Scientist: The target is an XRE family transcriptional regulator from Pseudomonadota, possibly just one domain of it, and the binder is an antibody Fv.

Target sequence: MSNAKKTPRQELAERLRGAREYLGLSQDEVAVAMQLSRPSVTLMESGGRKIEATELDRLAKLYRVSVEYLLSGREPEDTEPKQFAFLARAVKGLSESDVQEVARFAEFLKKSPK

Starting binder: VH: QVQLQESGPGLVKPSETLSLTCTVSGGSISSSSYYWGWIRQPPGKGLEWIGSIHYDGRSEYNPSLKSRVTISVDTSKNQFSLKMNSMTAADTAVYYCARPNGRNLGPLIAILGGPLDYWGQGTLVTVSS VL: QSALTQPPSVSGAPGQRVAISCTGSSANIGLSDRVHWYQQLPRTAPKLLIYGNSNRPSGVPDRFSGSQSGTSASLVITGLQPEDEADYFCQSVDFSLLAAVFGTGTKVTVL

Modelled complex:
Amino acid sequence: MSNAKKTPRQELAERLRGAREYLGLSQDEVAVAMQLSRPSVTLMESGGRKIEATELDRLAKLYRVSVEYLLSGREPEDTEPKQFAFLARAVKGLSESDVQEVARFAEFLKKSPK
Amino acid sequence: QVQLQESGPGLVKPSETLSLTCTVSGGSISSSSYYWGWIRQPPGKGLEWIGSIHYDGRSEYNPSLKSRVTISVDTSKNQFSLKMNSMTAADTAVYYCARPNGRNLGPLIAILGGPLDYWGQGTLVTVSS
Amino acid sequence: QSALTQPPSVSGAPGQRVAISCTGSSANIGLSDRVHWYQQLPRTAPKLLIYGNSNRPSGVPDRFSGSQSGTSASLVITGLQPEDEADYFCQSVDFSLLAAVFGTGTKVTVL
């Protein structure tokens, strides 16, 4: 099977899975913490469900990573490396429309003067 | 043998800040597998987790206390500490330091739920005017 | 404050069996399969008695055993001895709070 280019939504899903597994959380535990059903968490991690901006923010807080990392796989330059983001970088992105909106925002933050 | 010993004042005035230190001996605070926690017990009552920290600086706090608690590590002194602001009479308790054992656990489960395999003797902190 | 529920006290004669329940919810014991138990002798610090539901640390007698089913956990003491008179606390992670939570405590009295 060829290695087709992953969509941003598939990349986000992989980063979410990696972040969860790094912390040692089950999908059921994330579901309780997020006040979601377990099938919703499973679909987020397979790319089968759109993730709203408020959900993404809550997932970033739960996983102790930045929203920018979840969306782009890159840490902001001034973020401490002790966040769990290094392992979660293997995990990837959102739907294309969501990625464009949030990636533009993430790029803005990255280029802003400190 | 790992030993933990609390030190700090036994009396704190209302609205002031509690500052406690836990000295670790017989083992290193700079451990990948072990975490460093604070628990309190009001006289005659049960146990309440305050928070825990890893030597790399990652910390987790009881949400009910998070706004006024800071835990920190000084690896050069093999110590970790607790600061709790805005003390009231309800904060009168025996304060324990303890060691969550994170072996074979993911980092978040370890810091929140690792078994507390060593405890200090506890220090009574009274909040009184 | 969210706590795991334990009976306030249980009692037994020397040599008898007592059981201490620890009742939680689907956000803690029912979801986490790692309940820990602590023994607190009078005027001393707690001591780890059981970890990961059923494991005994070195030095804990085999008359202490733990189990978990559904949203509850149980500590059983067989062959009850006078030195077992203490307070007993369970502990779990609560995933709704993202916090360690302890049980309300059970005083064991040896008659």
């Amino acid at each position: 099977m060829s290695n087709a280019k992953k969509t941003p939504r598939q990349e986000l899903a992989e980063r979410l899975r990696g972040a969860r597994e790094y912390l040692g959380l089950s999908q059921d535990e994330v579901a309780v913490a997020m006040q979601l059903s377990r099938p919703s968490v499973t679909l987020m991690e397979s790319g089968g469900r759109k993730i709203e901006a408020t959900e993404l923010d809550r997932l970033a807080k739960l996983y102790r990573v930045s929203v920018e990392y979840l969306l782009s796989g890159r840490e902001p330059e001034d973020t401490e490396p002790k966040q769990f983001a290094f392992l979660a970088r293997a995990v990837k992105g959102l739907s294309e429309s969501d990625v464009q909106e949030v990636a533009r925002f993430a790029e803005f933050l990255k280029k802003s003067p400190k | 043998q790992v030993q933990l010993q609390e030190s700090g004042p036994g009396l704190v005035k209302p609205s002031e800040t509690l500052s406690l230190t836990c000295t670790v001996s017989g083992g290193s605070i700079s451990s990948s597998s072990y975490y460093w926690g604070w628990i309190r017990q009001p006289p005659g009552k049960g146990l309440e987790w305050i928070g825990s920290i890893h030597y790399d600086g990652r910390s987790e706090y009881n949400p009910s206390l998070k706004s006024r608690v800071t835990i920190s590590v000084d690896t050069s002194k093999n110590q970790f500490s607790l600061k709790m602001n805005s003390m009231t009479a309800a904060d009168t308790a025996v304060y324990y330091c303890a060691r969550p054992n994170g072996r074979n656990l993911g980092p978040l489960i370890a810091i929140l739920g690792g078994p507390l395999d060593y405890w200090g003797q506890g220090t009574l902190v009274t909040v009184s005017s | 404050q969210s706590a795991l529920t334990q009976p306030p006290s249980v009692s037994g004669a020397p040599g008898q069996r007592v059981a201490i329940s620890c009742t939680g919810s689907s956000a803690n014991i029912g979801l986490s399969d790692r309940v820990h138990w602590y023994q607190q002798l009078p005027r001393t610090a707690p001591k780890l008695l059981i970890y990961g539901n059923s494991n005994r640390p070195s030095g804990v007698p085999d008359r202490f055993s733990g189990s978990q089913s559904g949203t509850s956990a149980s500590l059983v003491i067989t062959g009850l001895q006078p030195e077992d008179e203490a307070d007993y606390f369970c502990q779990s992670v609560d995933f709704s709070l993202l916090a360690a939570v302890f049980g309300t405590g059970t005083k064991v009295t040896v008659l």

Where does the antibody sit?

Colleague: On a mostly helical patch. Numbering each chain sequentially, heavy Pro107, Leu108 and Ile109 in CDR-H3 cover the target's Tyr22, Leu23 and Leu25. Light Leu31 and Phe95 together cover the target's Leu25, Asp28, Glu29 and Val32, while light Leu98 meets its Leu62. Heavy Glu60 in CDR-H2 forms a salt bridge with its Arg64. These structures and every binding change come from computation, not measurement.

Scientist: Tighter or looser binding after mutating heavy proline 107 to tryptophan?

Colleague: Looser, by prediction. Tryptophan keeps proline's contacts with the target's Tyr22 and Leu23 and reaches Arg64. The pose shifts, and heavy Ile109 gains a backbone hydrogen bond to the target's Leu23 and contact with Gly24. Those gains don't explain the loss, though proline's rigid ring may help shape the loop.

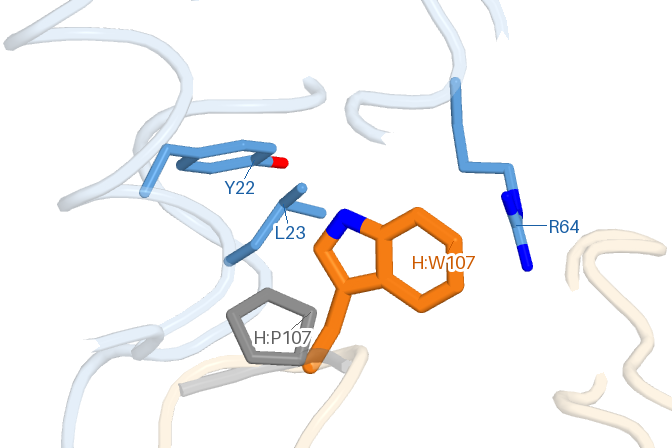
Heavy proline 107 to tryptophan by target Tyr22, Leu23 and Arg64, with the old binder overlaid on the new pose, the old side chain gray, the new orange and target residues blue. Dashes in these pictures mark polar contacts in a single prediction; the text counts only contacts that most of the models share.

Scientist: Does changing light leucine 31 to tyrosine, phenylalanine 95 to lysine and leucine 98 to tryptophan weaken or strengthen the grip?

Colleague: It greatly weakens the predicted grip, leaving no reliable pose. The original residues lie against the target's Val32, Leu62 and nearby side chains. Larger rings could crowd that surface, and lysine suits its nonpolar parts poorly, but I can't separate the effects.

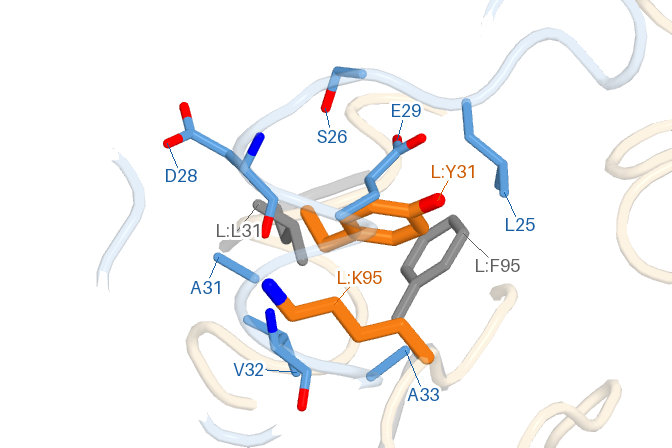
Light phenylalanine 95 to lysine and leucine 31 to tyrosine, overlaid on the parent's pose near target Leu25, Asp28, Glu29 and Val32.

Scientist: How would heavy aspartate 56 to histidine and arginine 58 to serine, with light phenylalanine 95 to tyrosine, change engagement?

Colleague: Predicted engagement weakens sharply, with no dependable placement. Neither heavy residue holds a steady contact in the parent, whereas light Phe95 rests on the target's Leu25, Glu29 and Val32. That makes it a suspect, though this mutant alone can't settle it.

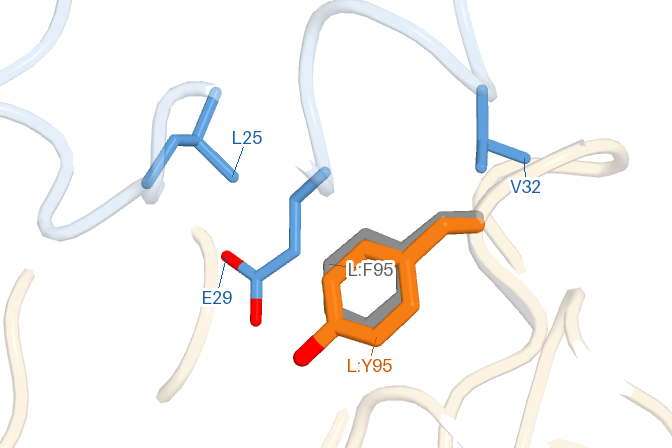
Light phenylalanine 95 to tyrosine, overlaid on the parent's pose by target Leu25, Glu29 and Val32.

Scientist: Tell me what heavy glutamate 60 to tyrosine does to affinity.

Colleague: It lowers predicted affinity a great deal. Tyrosine can't make glutamate's salt bridge to the target's Arg64, and no trustworthy pose emerges. In this parent, the charge pair may be an important anchor.

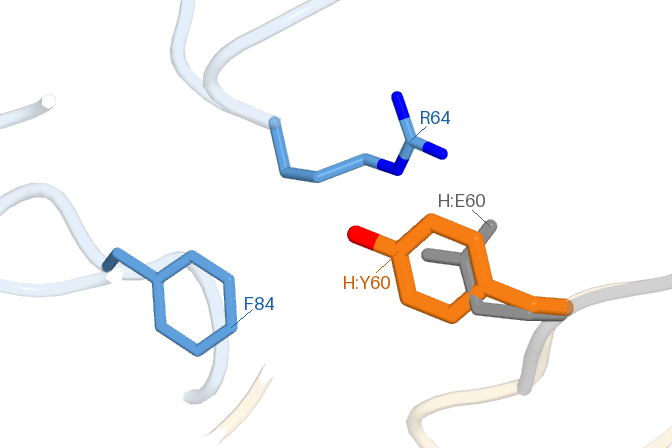
Heavy glutamate 60 to tyrosine, overlaid on the parent's pose near target Arg64 and Phe84.

Scientist: Tighter or looser with light phenylalanine 95 to tyrosine by itself?

Colleague: Much looser in the model, and the placement is uncertain. So one added hydroxyl is enough, perhaps because it fits poorly against the target's Leu25 and Val32 or sits buried without a partner.

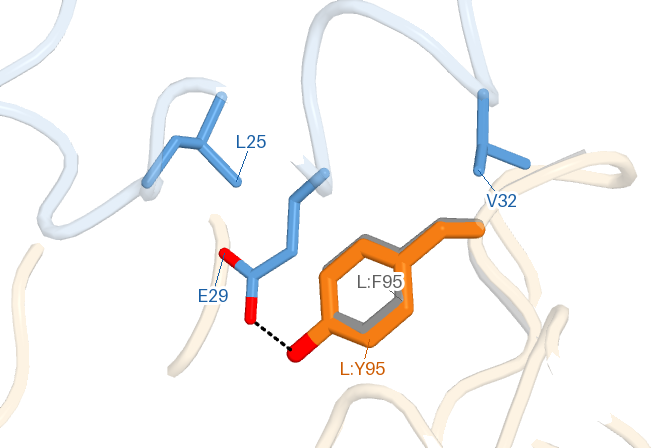
Light phenylalanine 95 to tyrosine beside target Leu25, Glu29 and Val32.

Scientist: Do heavy histidine 54 to leucine, arginine 58 to phenylalanine and glutamate 60 to tyrosine together weaken or strengthen the grip?

Colleague: They strengthen the predicted grip, and this mutant becomes the parent. Position 54 makes no steady contact either way. The salt bridge goes, but heavy Phe58 and Tyr60 both lie against the target's Arg64, and heavy Ser59 gains a backbone hydrogen bond to it. Aromatic rings suit arginine's flat, charged end, and removing heavy Arg58 may ease repulsion. Since Tyr60 alone fares badly, its surroundings seem to matter.

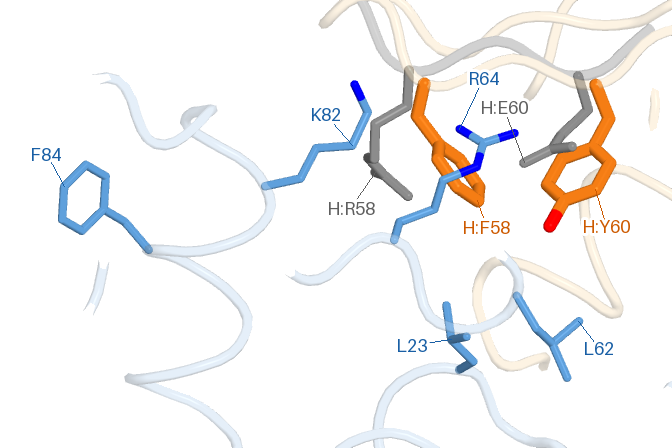
Heavy arginine 58 to phenylalanine and glutamate 60 to tyrosine, with target Leu23, Leu62, Arg64, Lys82 and Phe84.

Scientist: How would heavy aspartate 56 to asparagine change engagement?

Colleague: It weakens modelled engagement. Aspartate only grazes the target's Lys82, and asparagine grazes Lys82 and Ala90. Such faint contacts explain little, but a negative charge may be useful near that lysine.

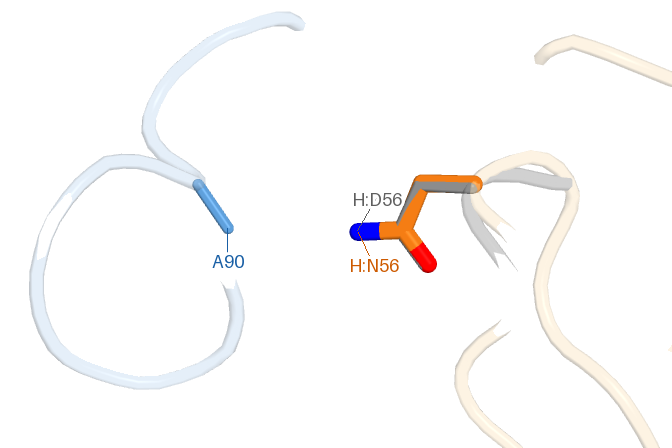
Heavy aspartate 56 to asparagine near target Ala90, with the old binder overlaid on the new pose.

Scientist: Tell me what heavy aspartate 56 to asparagine, phenylalanine 58 to aspartate and glycine 106 to alanine do to affinity.

Colleague: Predicted affinity drops steeply. The pose moves, and heavy Asn56 brushes the target's Glu80 and Phe84 instead of Lys82. Heavy Asp58 trades ring packing for a salt bridge with the target's Arg64, while heavy Ala106 presses on its Gly24, which glycine only skims. The new salt bridge evidently can't offset the combined cost.

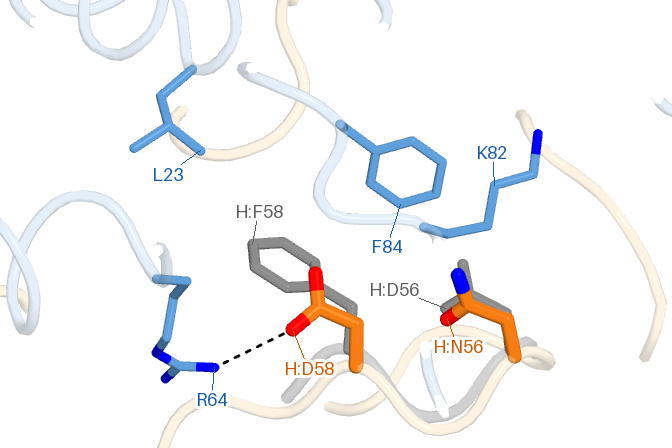
Heavy phenylalanine 58 to aspartate and aspartate 56 to asparagine, with target Leu23, Arg64, Lys82 and Phe84.

Scientist: Tighter or looser after heavy leucine 108 to valine?

Colleague: Tighter, as computed, so valine joins the parent. Both residues nestle against the target's Leu23 and Leu25 and make a backbone hydrogen bond with Leu23. The pose shifts, with heavy Pro107 leaving the target's Tyr22 and light Leu98 reaching its Ala33. The shorter side chain may let the antibody seat better.

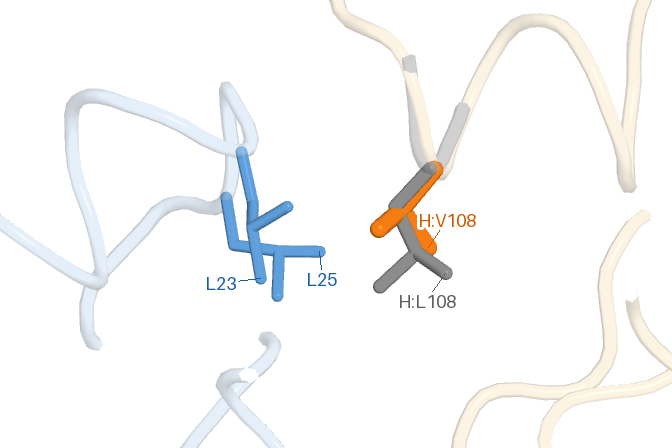
Heavy leucine 108 to valine by target Leu23 and Leu25, with the old binder overlaid on the new pose.

Scientist: Does light phenylalanine 95 to leucine weaken or strengthen the grip?

Colleague: It weakens the predicted grip. Leucine still meets the target's Glu29 and Val32, but the pose shifts and light Leu98 loses the target's Ala33. Being nonpolar seems insufficient here, and phenylalanine's shape probably counts too.

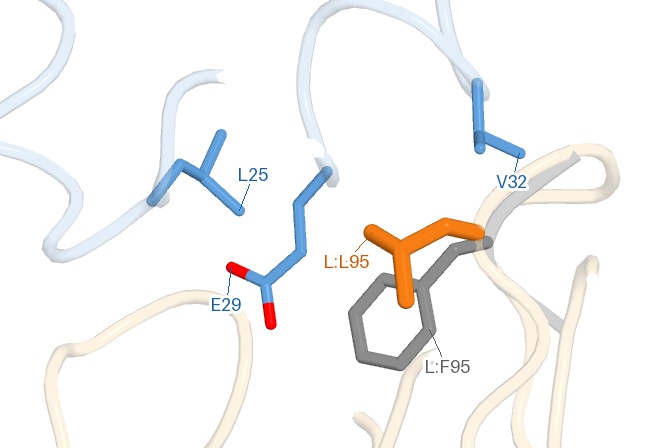
Light phenylalanine 95 to leucine beside target Leu25, Glu29 and Val32.

Scientist: How would heavy serine 30 to arginine and leucine 54 to tyrosine, plus light phenylalanine 95 to leucine, change engagement?

Colleague: The model expects weaker engagement. Neither heavy position steadily touches the target, before or after. Light Leu95 keeps the target's Glu29 and Val32, but the pose again moves and the Ala33 contact goes, as with that mutation alone.

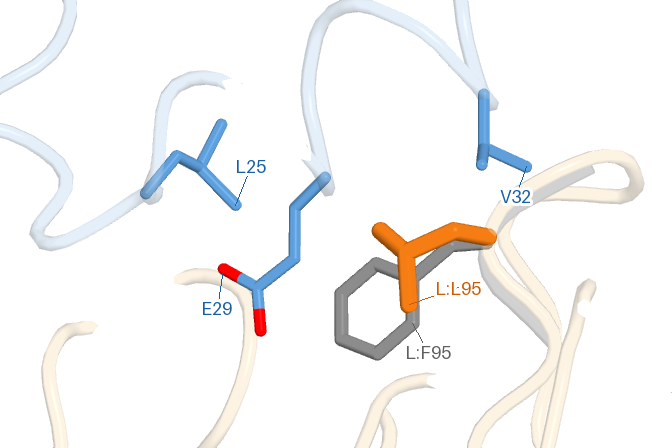
Light phenylalanine 95 to leucine in the combined mutant, with target Leu25, Glu29 and Val32.

Scientist: Tell me what heavy tyrosine 60 to aspartate and valine 108 to methionine, with light serine 96 to methionine, do to affinity.

Colleague: They leave predicted affinity about unchanged, so the parent stays. Heavy Asp60 swaps packing for a salt bridge with the target's Arg64, and heavy Met108 preserves valine's contacts. Light Met96 leans on the target's Val32, which serine hardly reaches, and the shifted pose returns heavy Pro107 to its Tyr22. Gains and losses may cancel.

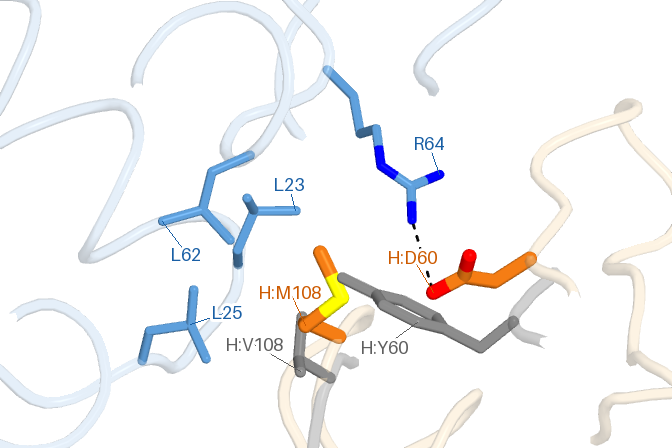
Heavy valine 108 to methionine and tyrosine 60 to aspartate, with target Leu23, Leu25, Leu62 and Arg64.

Scientist: Tighter or looser after heavy serine 59 to threonine, asparagine 104 to glycine and valine 108 to leucine?

Colleague: Far looser, by prediction. Heavy Thr59 keeps the backbone bond to the target's Arg64, and position 104 still has no steady contact. Heavy Leu108 retains its packing but loses the hydrogen bond to the target's Leu23. Heavy Pro107 regains the target's Tyr22, while light Leu98 loses its Ala33. Leucine makes that hydrogen bond in an earlier parent, so the other mutations may contribute, perhaps through glycine loosening the loop.

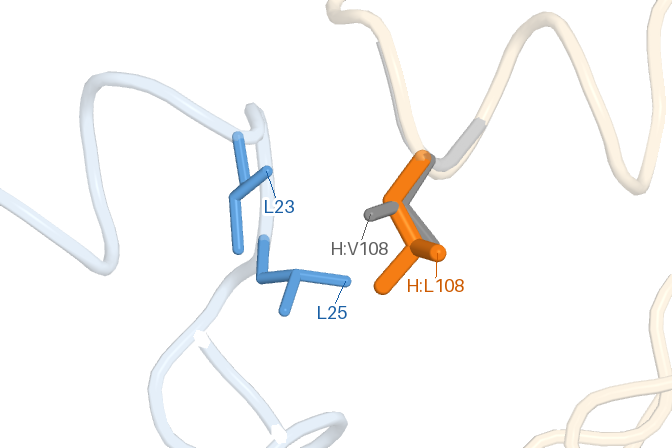
Heavy valine 108 to leucine by target Leu23 and Leu25, with the old binder overlaid on the new pose.

Scientist: Do heavy leucine 54 to valine, aspartate 56 to glutamine and glycine 106 to tyrosine weaken or strengthen the grip?

Colleague: They weaken the modelled grip severely, and no convincing pose remains. Heavy Leu54 has no steady contact, but in this parent heavy Asp56 forms a salt bridge with the target's Arg89, which glutamine can't replace. Tyrosine may also be too bulky where glycine skims the target's Leu23 and Gly24. The individual costs are unresolved.

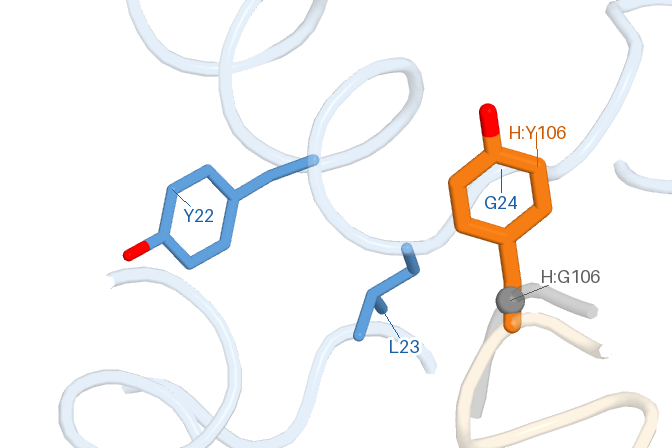
Heavy glycine 106 to tyrosine near target Tyr22, Leu23 and Gly24.

Scientist: Which design comes out best?

Colleague: The one carrying heavy Leu54, Phe58, Tyr60 and Val108, with the light chain unchanged. Its interface is confidently modelled, and its predicted binding is far better than the starting antibody's.

Final binder: VH: QVQLQESGPGLVKPSETLSLTCTVSGGSISSSSYYWGWIRQPPGKGLEWIGSILYDGFSYYNPSLKSRVTISVDTSKNQFSLKMNSMTAADTAVYYCARPNGRNLGPVIAILGGPLDYWGQGTLVTVSS VL: QSALTQPPSVSGAPGQRVAISCTGSSANIGLSDRVHWYQQLPRTAPKLLIYGNSNRPSGVPDRFSGSQSGTSASLVITGLQPEDEADYFCQSVDFSLLAAVFGTGTKVTVL

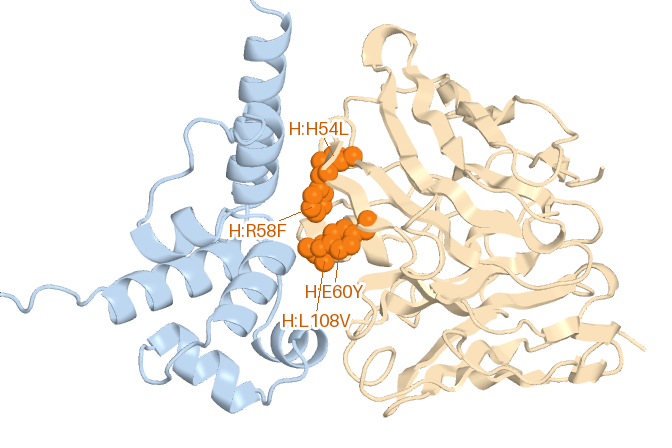
The whole final complex, with the target pale blue, the binder pale orange and side chains that differ from the start as orange spheres.

Scientist: What does this target want from a binder?

Colleague: The predictions favor heavy Phe58 and Tyr60 together around the target's Arg64, supported by heavy Ser59's backbone, although aspartate at 60 is tolerated in one combination. They favor an acidic heavy Asp56 facing the target's Arg89. Over the target's Leu23 and Leu25, they prefer compact, nonpolar heavy Pro107 and Val108, with a backbone hydrogen bond to Leu23. Light Leu31, Phe95 and Leu98 supply nonpolar packing across the target's Asp28, Glu29, Val32, Ala33 and Leu62.

They argue against tryptophan at heavy 107, neutralizing heavy Asp56, introducing heavy Tyr60 alone, and replacing light Phe95, even with tyrosine or leucine. Enlarging heavy Gly106 also looks risky, though that evidence comes only from combined mutations.